# Reading a Minibinder Interface on Diadenosine Tetraphosphate Hydrolase

## The target and its site

The target is diadenosine tetraphosphate hydrolase from a Planctomycetota bacterium, an enzyme that breaks down the nucleotide Ap4A. The sequence used may be one domain of the protein.

Target sequence: MTSACGVCAIHENERLGELVAWESDRWILRHHAAPAPLAGWFLLDTKRHVASAADFDAHEEAEFAHVLGAAMRAIRSAVDVPRVYVILFGEGAQHVHAHLIPRDPSQSGTAAWEIADWYRAVDSGKRTAAPSHEIARAVQRVREEMRTAVKI

The binder is a small helical protein of 81 residues.

Starting binder sequence: SNKERIEELLEQLKEIYEIMEEMVENGTYTIEELLKYKKEAKKIEDEAHDLYLEDPELADLQKEARAVQRKIVAIVNAKAR

In silico complex, binder last:
């Protein structure tokens, strides 16, 4: 693991627990840290410093689809959206972190390519971040949903 | 009491649902009006959830409130195209 990895640093942060909805031996499901683009925007990280899904070990590869699907269903139910988008980029942080983005078609600007730009807009201050109390609620609701969802 | 309050919130959700069903049945709605009810229902159910977190014995009432709120969301999703 490199000390320069932002995802590894997040996992070592003492405040991580406030954002974690679910955790296993190999995975962390956490809300996007402040400033967050939406309440209900989660990330699914490998615990191991793995640069790409192409580099998963056998256990990560075997588990990924099941864990991802369970997380997406939990978020969908917890925040009452018909769809959750998955974005897995790795240029800036080369540690697997899949964005799980709640898609509400009744909310303008949340279509695929539009919503992908929101976290850059929030990070730059062009868009208002999600309120902390809504983030905390989203985390609590996803925790409730995950208690019954994943058996690994 | 928290129980009396969550029962009031549940009745408010049921009233919203009945209003929205009537609006849809009669064709007397705009999507903007339905979205306003969806936002109101979210606030009401958020309060119900907070009461449940304070008093876990209210779990069944909170689940009932959630179920009604989900029906409200379903109406909006069906009409948001």

The site has two parts. One is a helix presenting target residues Arg137, Gln140, Arg141 and Glu144. The other is formed by target Ser77, Ala78 and Val79 at a helix end, with loop residues Asp80, Val81, Pro82, Asp104, Pro105 and Ser106. Positive and negative charges sit close together, with prolines beside them.

The binder meets this surface mainly with its helices 2 and 3. Every structure and every outcome here comes from computation, not from an experiment, so whether any of these designs really binds is unknown.

The starting design is the first current lead. Each mutant is compared with the lead of the moment, and replaces it only if it does better.

## Helix 3 beside Ser77 and Asp80

What happens with R70K, which swaps one positive side chain for another on binder helix 3?

Result: the mutant scores above the starting design and becomes the current lead. Binder Arg70 bonds to target Ser77, both side chain and backbone, and forms salt bridges with target Asp80 and Glu145. Lys70 keeps all of these except the Glu145 bridge. The contacts at this position don't explain the gain; elsewhere, binder His49 picks up a hydrogen bond to target Arg137.

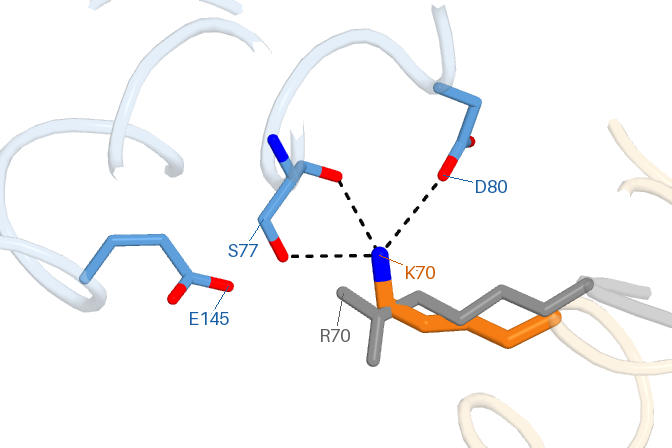
R70K with target Ser77, Asp80 and Glu145 in blue; the old side chain is gray and the new one orange. These views use one predicted model apiece and draw its polar contacts as dashes; the text counts only contacts that most of the models share.

## Helix 2 along the Arg137 to Glu144 helix

Can an aromatic ring without polar atoms replace histidine in the middle of binder helix 2, as in H49F?

Result: H49F is predicted to be harmless, no better and no worse, so the lead stays as it was. His49 hydrogen-bonds to target Arg137 and Glu144. Phe49 gives up both bonds but packs against Arg137, Gln140, Arg141 and Glu144. Broad packing probably makes up for the lost polar contacts.

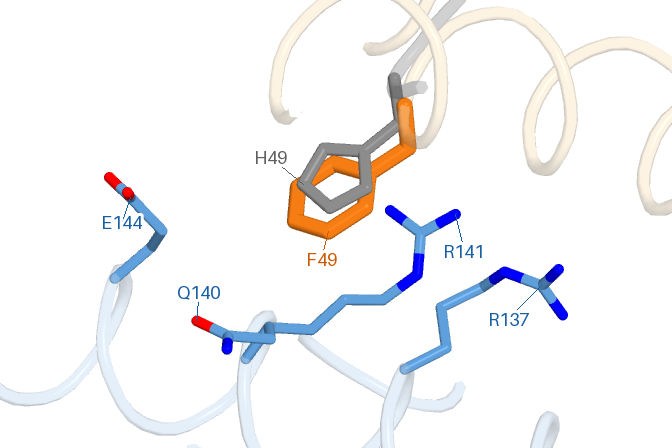
H49F with target Arg137, Gln140, Arg141 and Glu144.

Do larger side chains at two positions help, with L53Y + N77L on binder helices 2 and 3?

Result: predicted binding is about level with the lead, which is kept. Tyr53 still packs on target Gln140, as Leu53 does, and Leu77 still packs on target Pro82, as Asn77 does. Hydrogen bonds from binder Asp46, His49 and Gln69 disappear, yet the total hardly moves. Because the mutations came together, small opposing effects could be hidden.

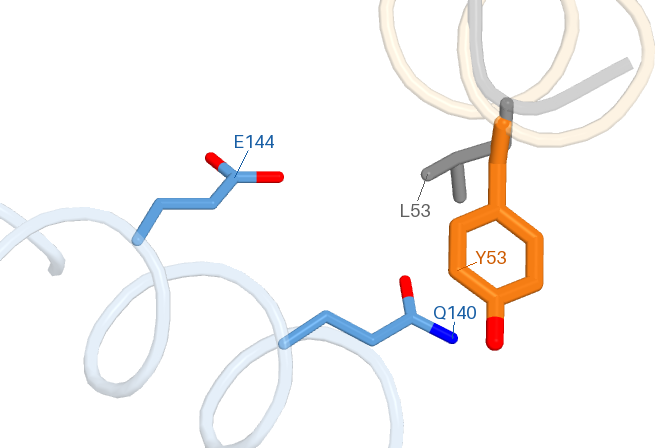
L53Y with target Gln140 and Glu144.

What if a negative charge on helix 2 becomes an aromatic ring, in D46Y + Q62D?

Result: the mutant scores below the lead and is dropped. In the lead, binder Asp46 forms salt bridges with target Arg137 and Arg141, while Gln62 only grazes Arg141. The mutant's own placement is too uncertain to read. Losing the charge at 46 is a likely cause, but the pair can't be separated.

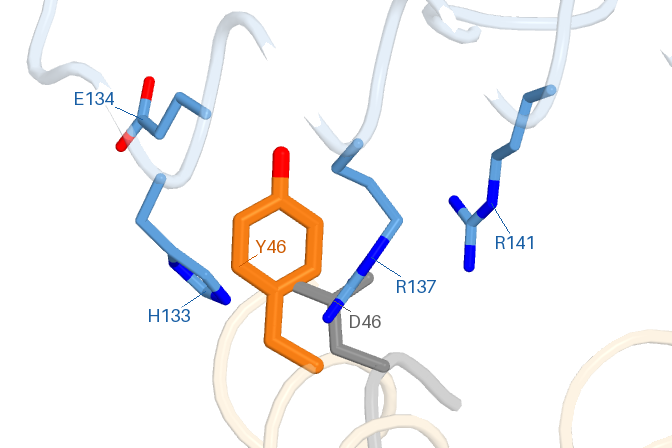
D46Y with target His133, Glu134, Arg137 and Arg141.

## Charged contacts on both helices

Can helix 3 give up one positive charge and gain another a little further along, through R66Q + V73R?

Result: this pair is predicted to be very harmful, and the lead stands. Binder Arg66 reaches the backbone of target Ser77 and Ala78 and forms a salt bridge with Asp80, on which Val73 packs. The model gives no dependable position for the new side chains. Gln66 has no charge to offer Asp80, a plausible part of the loss, though V73R may share the blame.

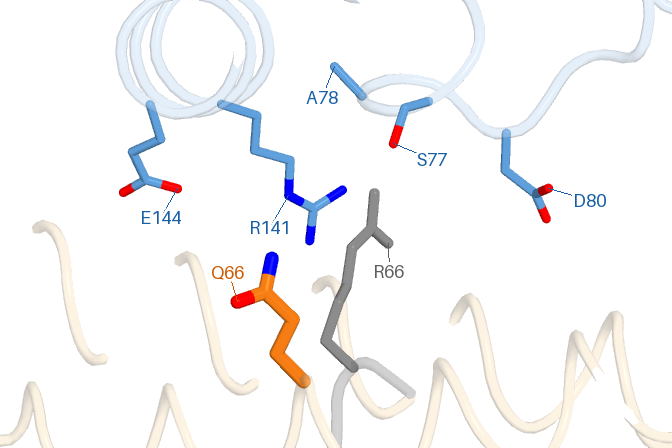
R66Q with target Ser77, Ala78, Asp80, Arg141 and Glu144.

Does helix 2 tolerate small polar side chains, in D50T + L53N?

Result: the mutations are expected to hurt, and neither is carried forward. Binder Asp50 makes a salt bridge with target Arg137, and Leu53 packs on Gln140. Threonine can't replace that charge and asparagine is less greasy than leucine, so either change could contribute. The new contacts can't be read with confidence.

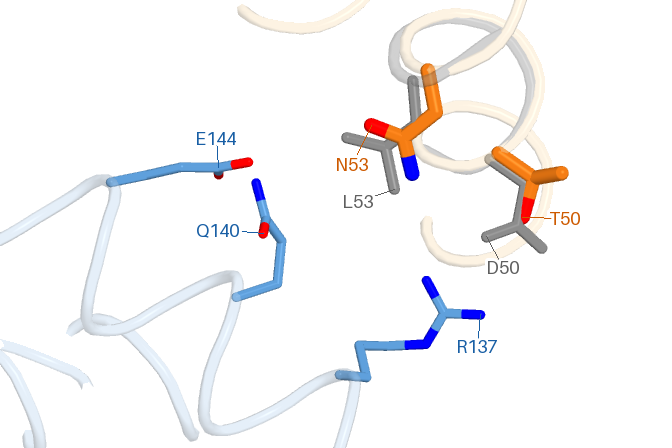
D50T and L53N with target Arg137, Gln140 and Glu144, the mutant laid onto the earlier design's pose.

What does K38I do, putting a greasy side chain in place of a charged one on helix 2?

Result: predicted binding is far weaker, and the lead keeps Lys38. This lysine forms a salt bridge with target Asp104. Isoleucine can't, which probably leaves the acid without its partner. As the only mutation, K38I does account for the drop, even though the mutant's pose is unclear.

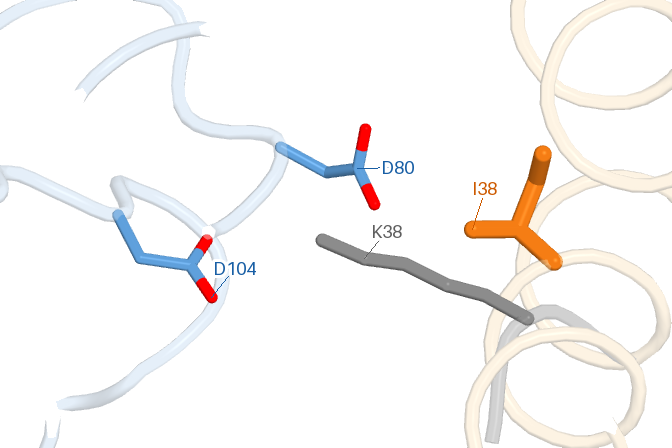
K38I with target Asp80 and Asp104.

## The aromatic positions and their neighbor Asp46

What if H49F returns with a second aromatic residue on helix 3, as H49F + N77Y?

Result: the pair scores above the lead and is carried forward. Phe49 packs on target Arg137, Gln140 and Arg141. Tyr77 packs on Pro82, as Asn77 did, and adds packing on Pro105 and a hydrogen bond to Asp104. H49F alone made no difference on this same lead, so the gain seems to come from N77Y or from the combination.

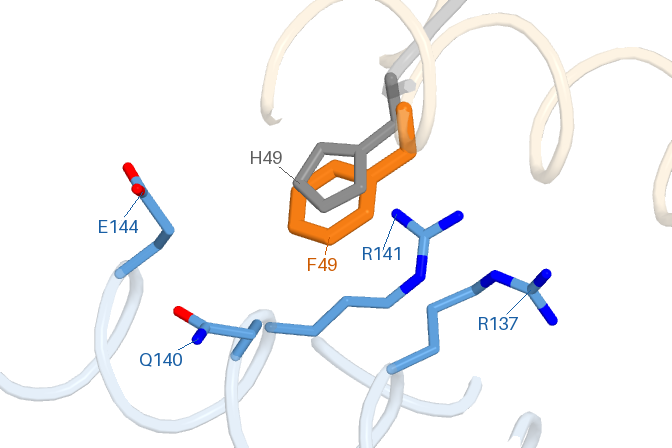
H49F with target Arg137, Gln140, Arg141 and Glu144.

Is a negative charge all that position 46 needs, so that D46E would do?

Result: D46E is predicted to be badly harmful, and Asp46 stays. Asp46 packs on target Arg137 and forms salt bridges with Arg137 and Arg141. Glutamate has the same charge on a longer side chain, so length probably matters here too. The mutant's pose is not clear enough to show how.

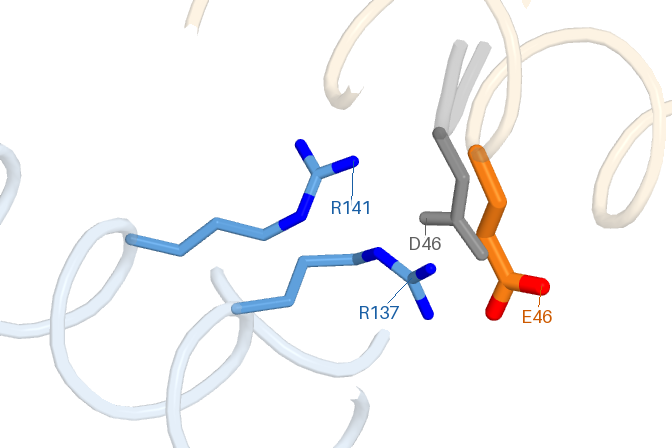
D46E with target Arg137 and Arg141.

Could a long, positive side chain take over from the ring, in F49K?

Result: the mutant falls far below the lead, which is unchanged. Phe49 lies against target Arg137, Gln140 and Arg141. Lysine brings a positive charge towards two arginines, and repulsion is the likely problem, although its modelled position is unreliable.

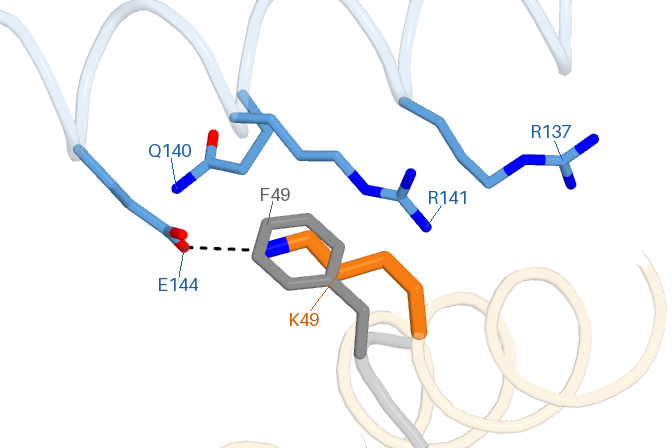
F49K with target Arg137, Gln140, Arg141 and Glu144.

With acidic target residues nearby, would Y77R suit helix 3?

Result: no, predicted binding is much weaker and Tyr77 is kept. The tyrosine packs on target Pro82 and Pro105 and hydrogen-bonds to Asp104. Arginine could in principle pair with an acid, but it lacks the aromatic ring, which may be what the prolines favor. No trustworthy new contacts are available to test that idea.

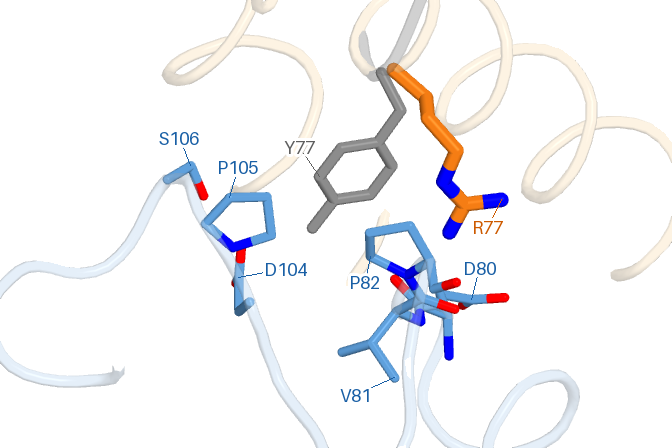
Y77R with target Asp80, Val81, Pro82, Asp104, Pro105 and Ser106, the mutant laid onto the earlier design's pose.

## Helix 2 and the C-terminal loop

How does helix 2 take two new ring side chains, in E45Y + L53H?

Result: the combination is expected to hurt badly, and the lead remains. Tyr45 packs on target Arg141 but loses the salt bridge Glu45 made with it. His53 has no lasting contact, whereas Leu53 packed on Gln140. Binder Lys38 also loses its bridge to Asp104. The lost charge pairing is a likely factor, but the two mutations can't be told apart.

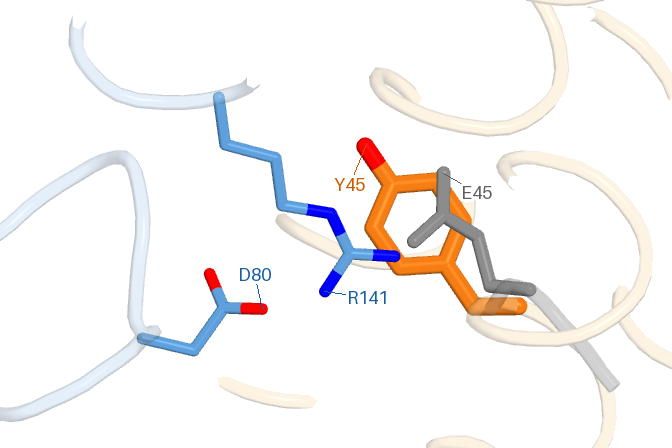
E45Y with target Asp80 and Arg141.

What does a single added hydroxyl do in F49Y?

Result: it scores below the lead, so Phe49 stays. Tyr49 keeps the packing on target Arg137, Gln140 and Arg141, and even adds hydrogen bonds to Glu144 and the backbone of Arg141. Nearby, binder Tyr52 and Leu53 lose packing. The extra bonds would suggest a gain, so the contacts don't fully explain the result.

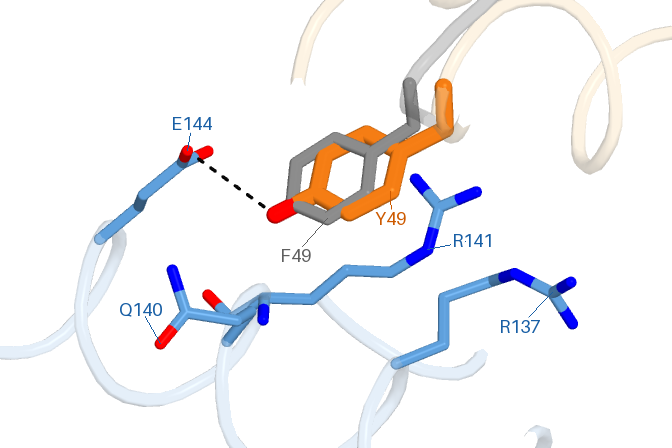
F49Y with target Arg137, Gln140, Arg141 and Glu144.

Can a longer, greasy side chain near the binder's C-terminus find something to touch, in A80M?

Result: A80M is predicted to be helpful and joins the lead. Ala80 has no stable contact in the previous lead, while Met80 packs on target Pro105 and Ser106. The added size probably lets this loop position take part in the interface.

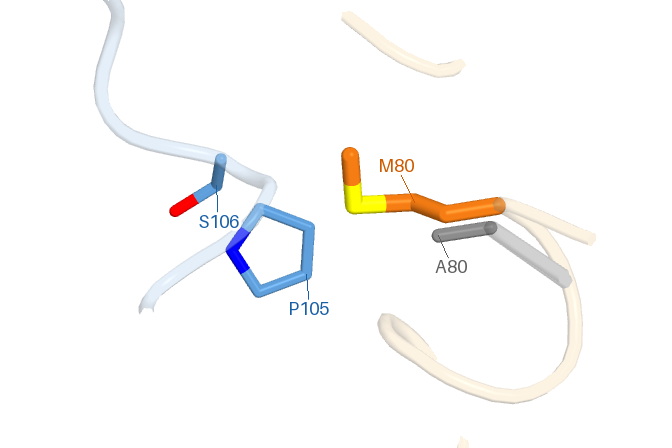
A80M with target Pro105 and Ser106.

Do new polar and aromatic contacts on helix 2 compensate for old ones in D46Y + F49N?

Result: they don't; the mutant scores far below the lead and is set aside. Tyr46 packs on target Glu134 and Arg137 but loses both salt bridges. Asn49 packs only on Arg137 and hydrogen-bonds to Gln140. Lost charge and lost packing could both matter, and this pair can't divide the damage.

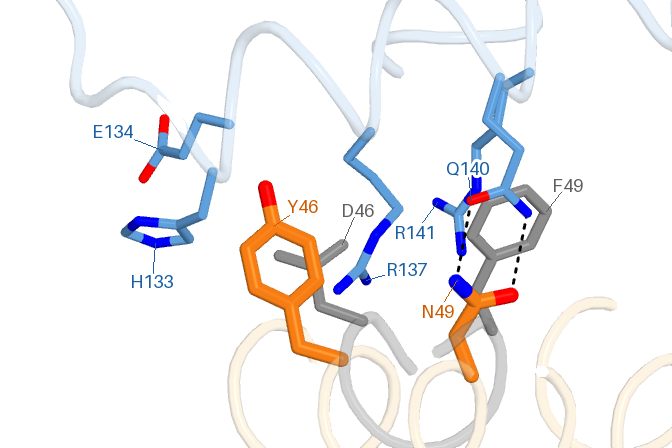
D46Y and F49N with target His133, Glu134, Arg137, Gln140 and Arg141.

## The outer positions of helix 2

Does the charge of binder Lys39 matter, or is K39N tolerated?

Result: K39N is predicted to be harmless but brings no gain, so Lys39 stays. Neither side chain has a steady contact with the target, which fits the flat outcome.

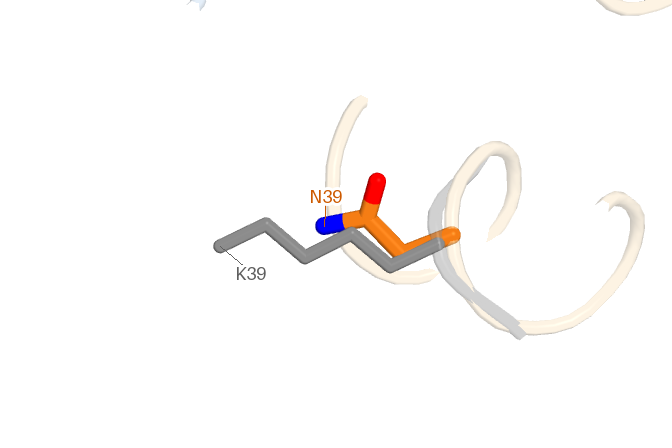
K39N, with no target residue close enough to be drawn.

Can a positive charge replace the ring near target Glu144, in Y52K?

Result: predicted binding is stronger, and Lys52 enters the lead. Tyr52 packs on Glu144 and hydrogen-bonds to it; Lys52 forms a salt bridge instead. Opposite charges probably suit this spot better than the ring does.

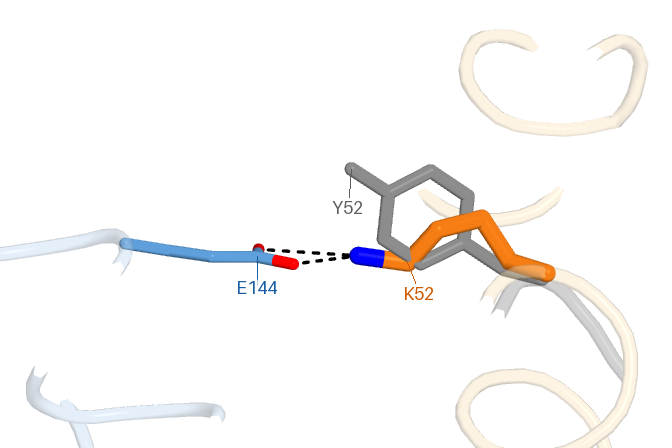
Y52K with target Glu144.

At the start of helix 2, can an acid stand in for a greasy residue, in L35D?

Result: the mutant is level with the lead, which keeps Leu35. Leucine packs on target Ser106, and aspartate hydrogen-bonds to it. One modest contact seems to replace another.

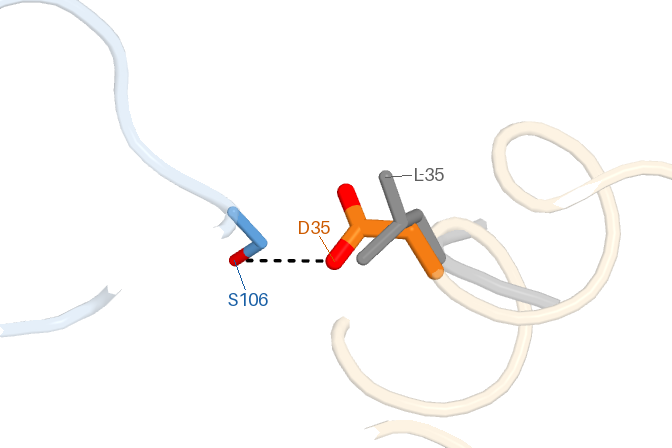
L35D with target Ser106.

The best design overall is therefore the lead with R70K, H49F, N77Y, A80M and Y52K, predicted to be far better than the start.

Final binder sequence: SNKERIEELLEQLKEIYEIMEEMVENGTYTIEELLKYKKEAKKIEDEAFDLKLEDPELADLQKEARAVQKKIVAIVYAKMR

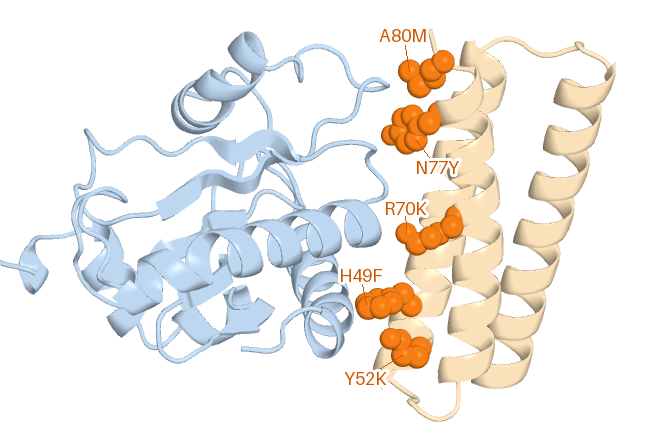
The whole final complex, target pale blue and binder pale orange, with side chains that differ from the start as orange spheres.

## What this target wants from a binder

Against target Arg137 and Arg141, the predictions favor negative charge from binder helix 2. Position 46 is the strictest: aspartate is preferred, and even glutamate fails. Glu45 and Asp50 also look worth keeping, though each was only changed alongside another residue.

Between those acids, position 49 favors phenylalanine. Lysine is strongly disfavored and tyrosine is weaker; asparagine did badly, but only together with D46Y. Leucine at 53 is a sound choice beside target Gln140.

The target's acids call for positive partners: Lys38 for Asp104, Lys52 for Glu144, and Lys70 with Arg66 for Asp80. Lys38 and Lys52 have the clearest support, from single mutations. The case for Arg66 is shared with V73R, and the advantage of lysine over arginine at 70 remains unexplained.

Near target Pro82 and Pro105, the predictions favor tyrosine at 77 and methionine at 80. Arginine at 77 is best avoided, despite the acids close by. Positions 35 and 39 appear tolerant, so they offer freedom rather than gain.

The broader lesson is to match charge first, then check size and shape. A plausible new hydrogen bond is not enough if the side chain it replaces was already well suited.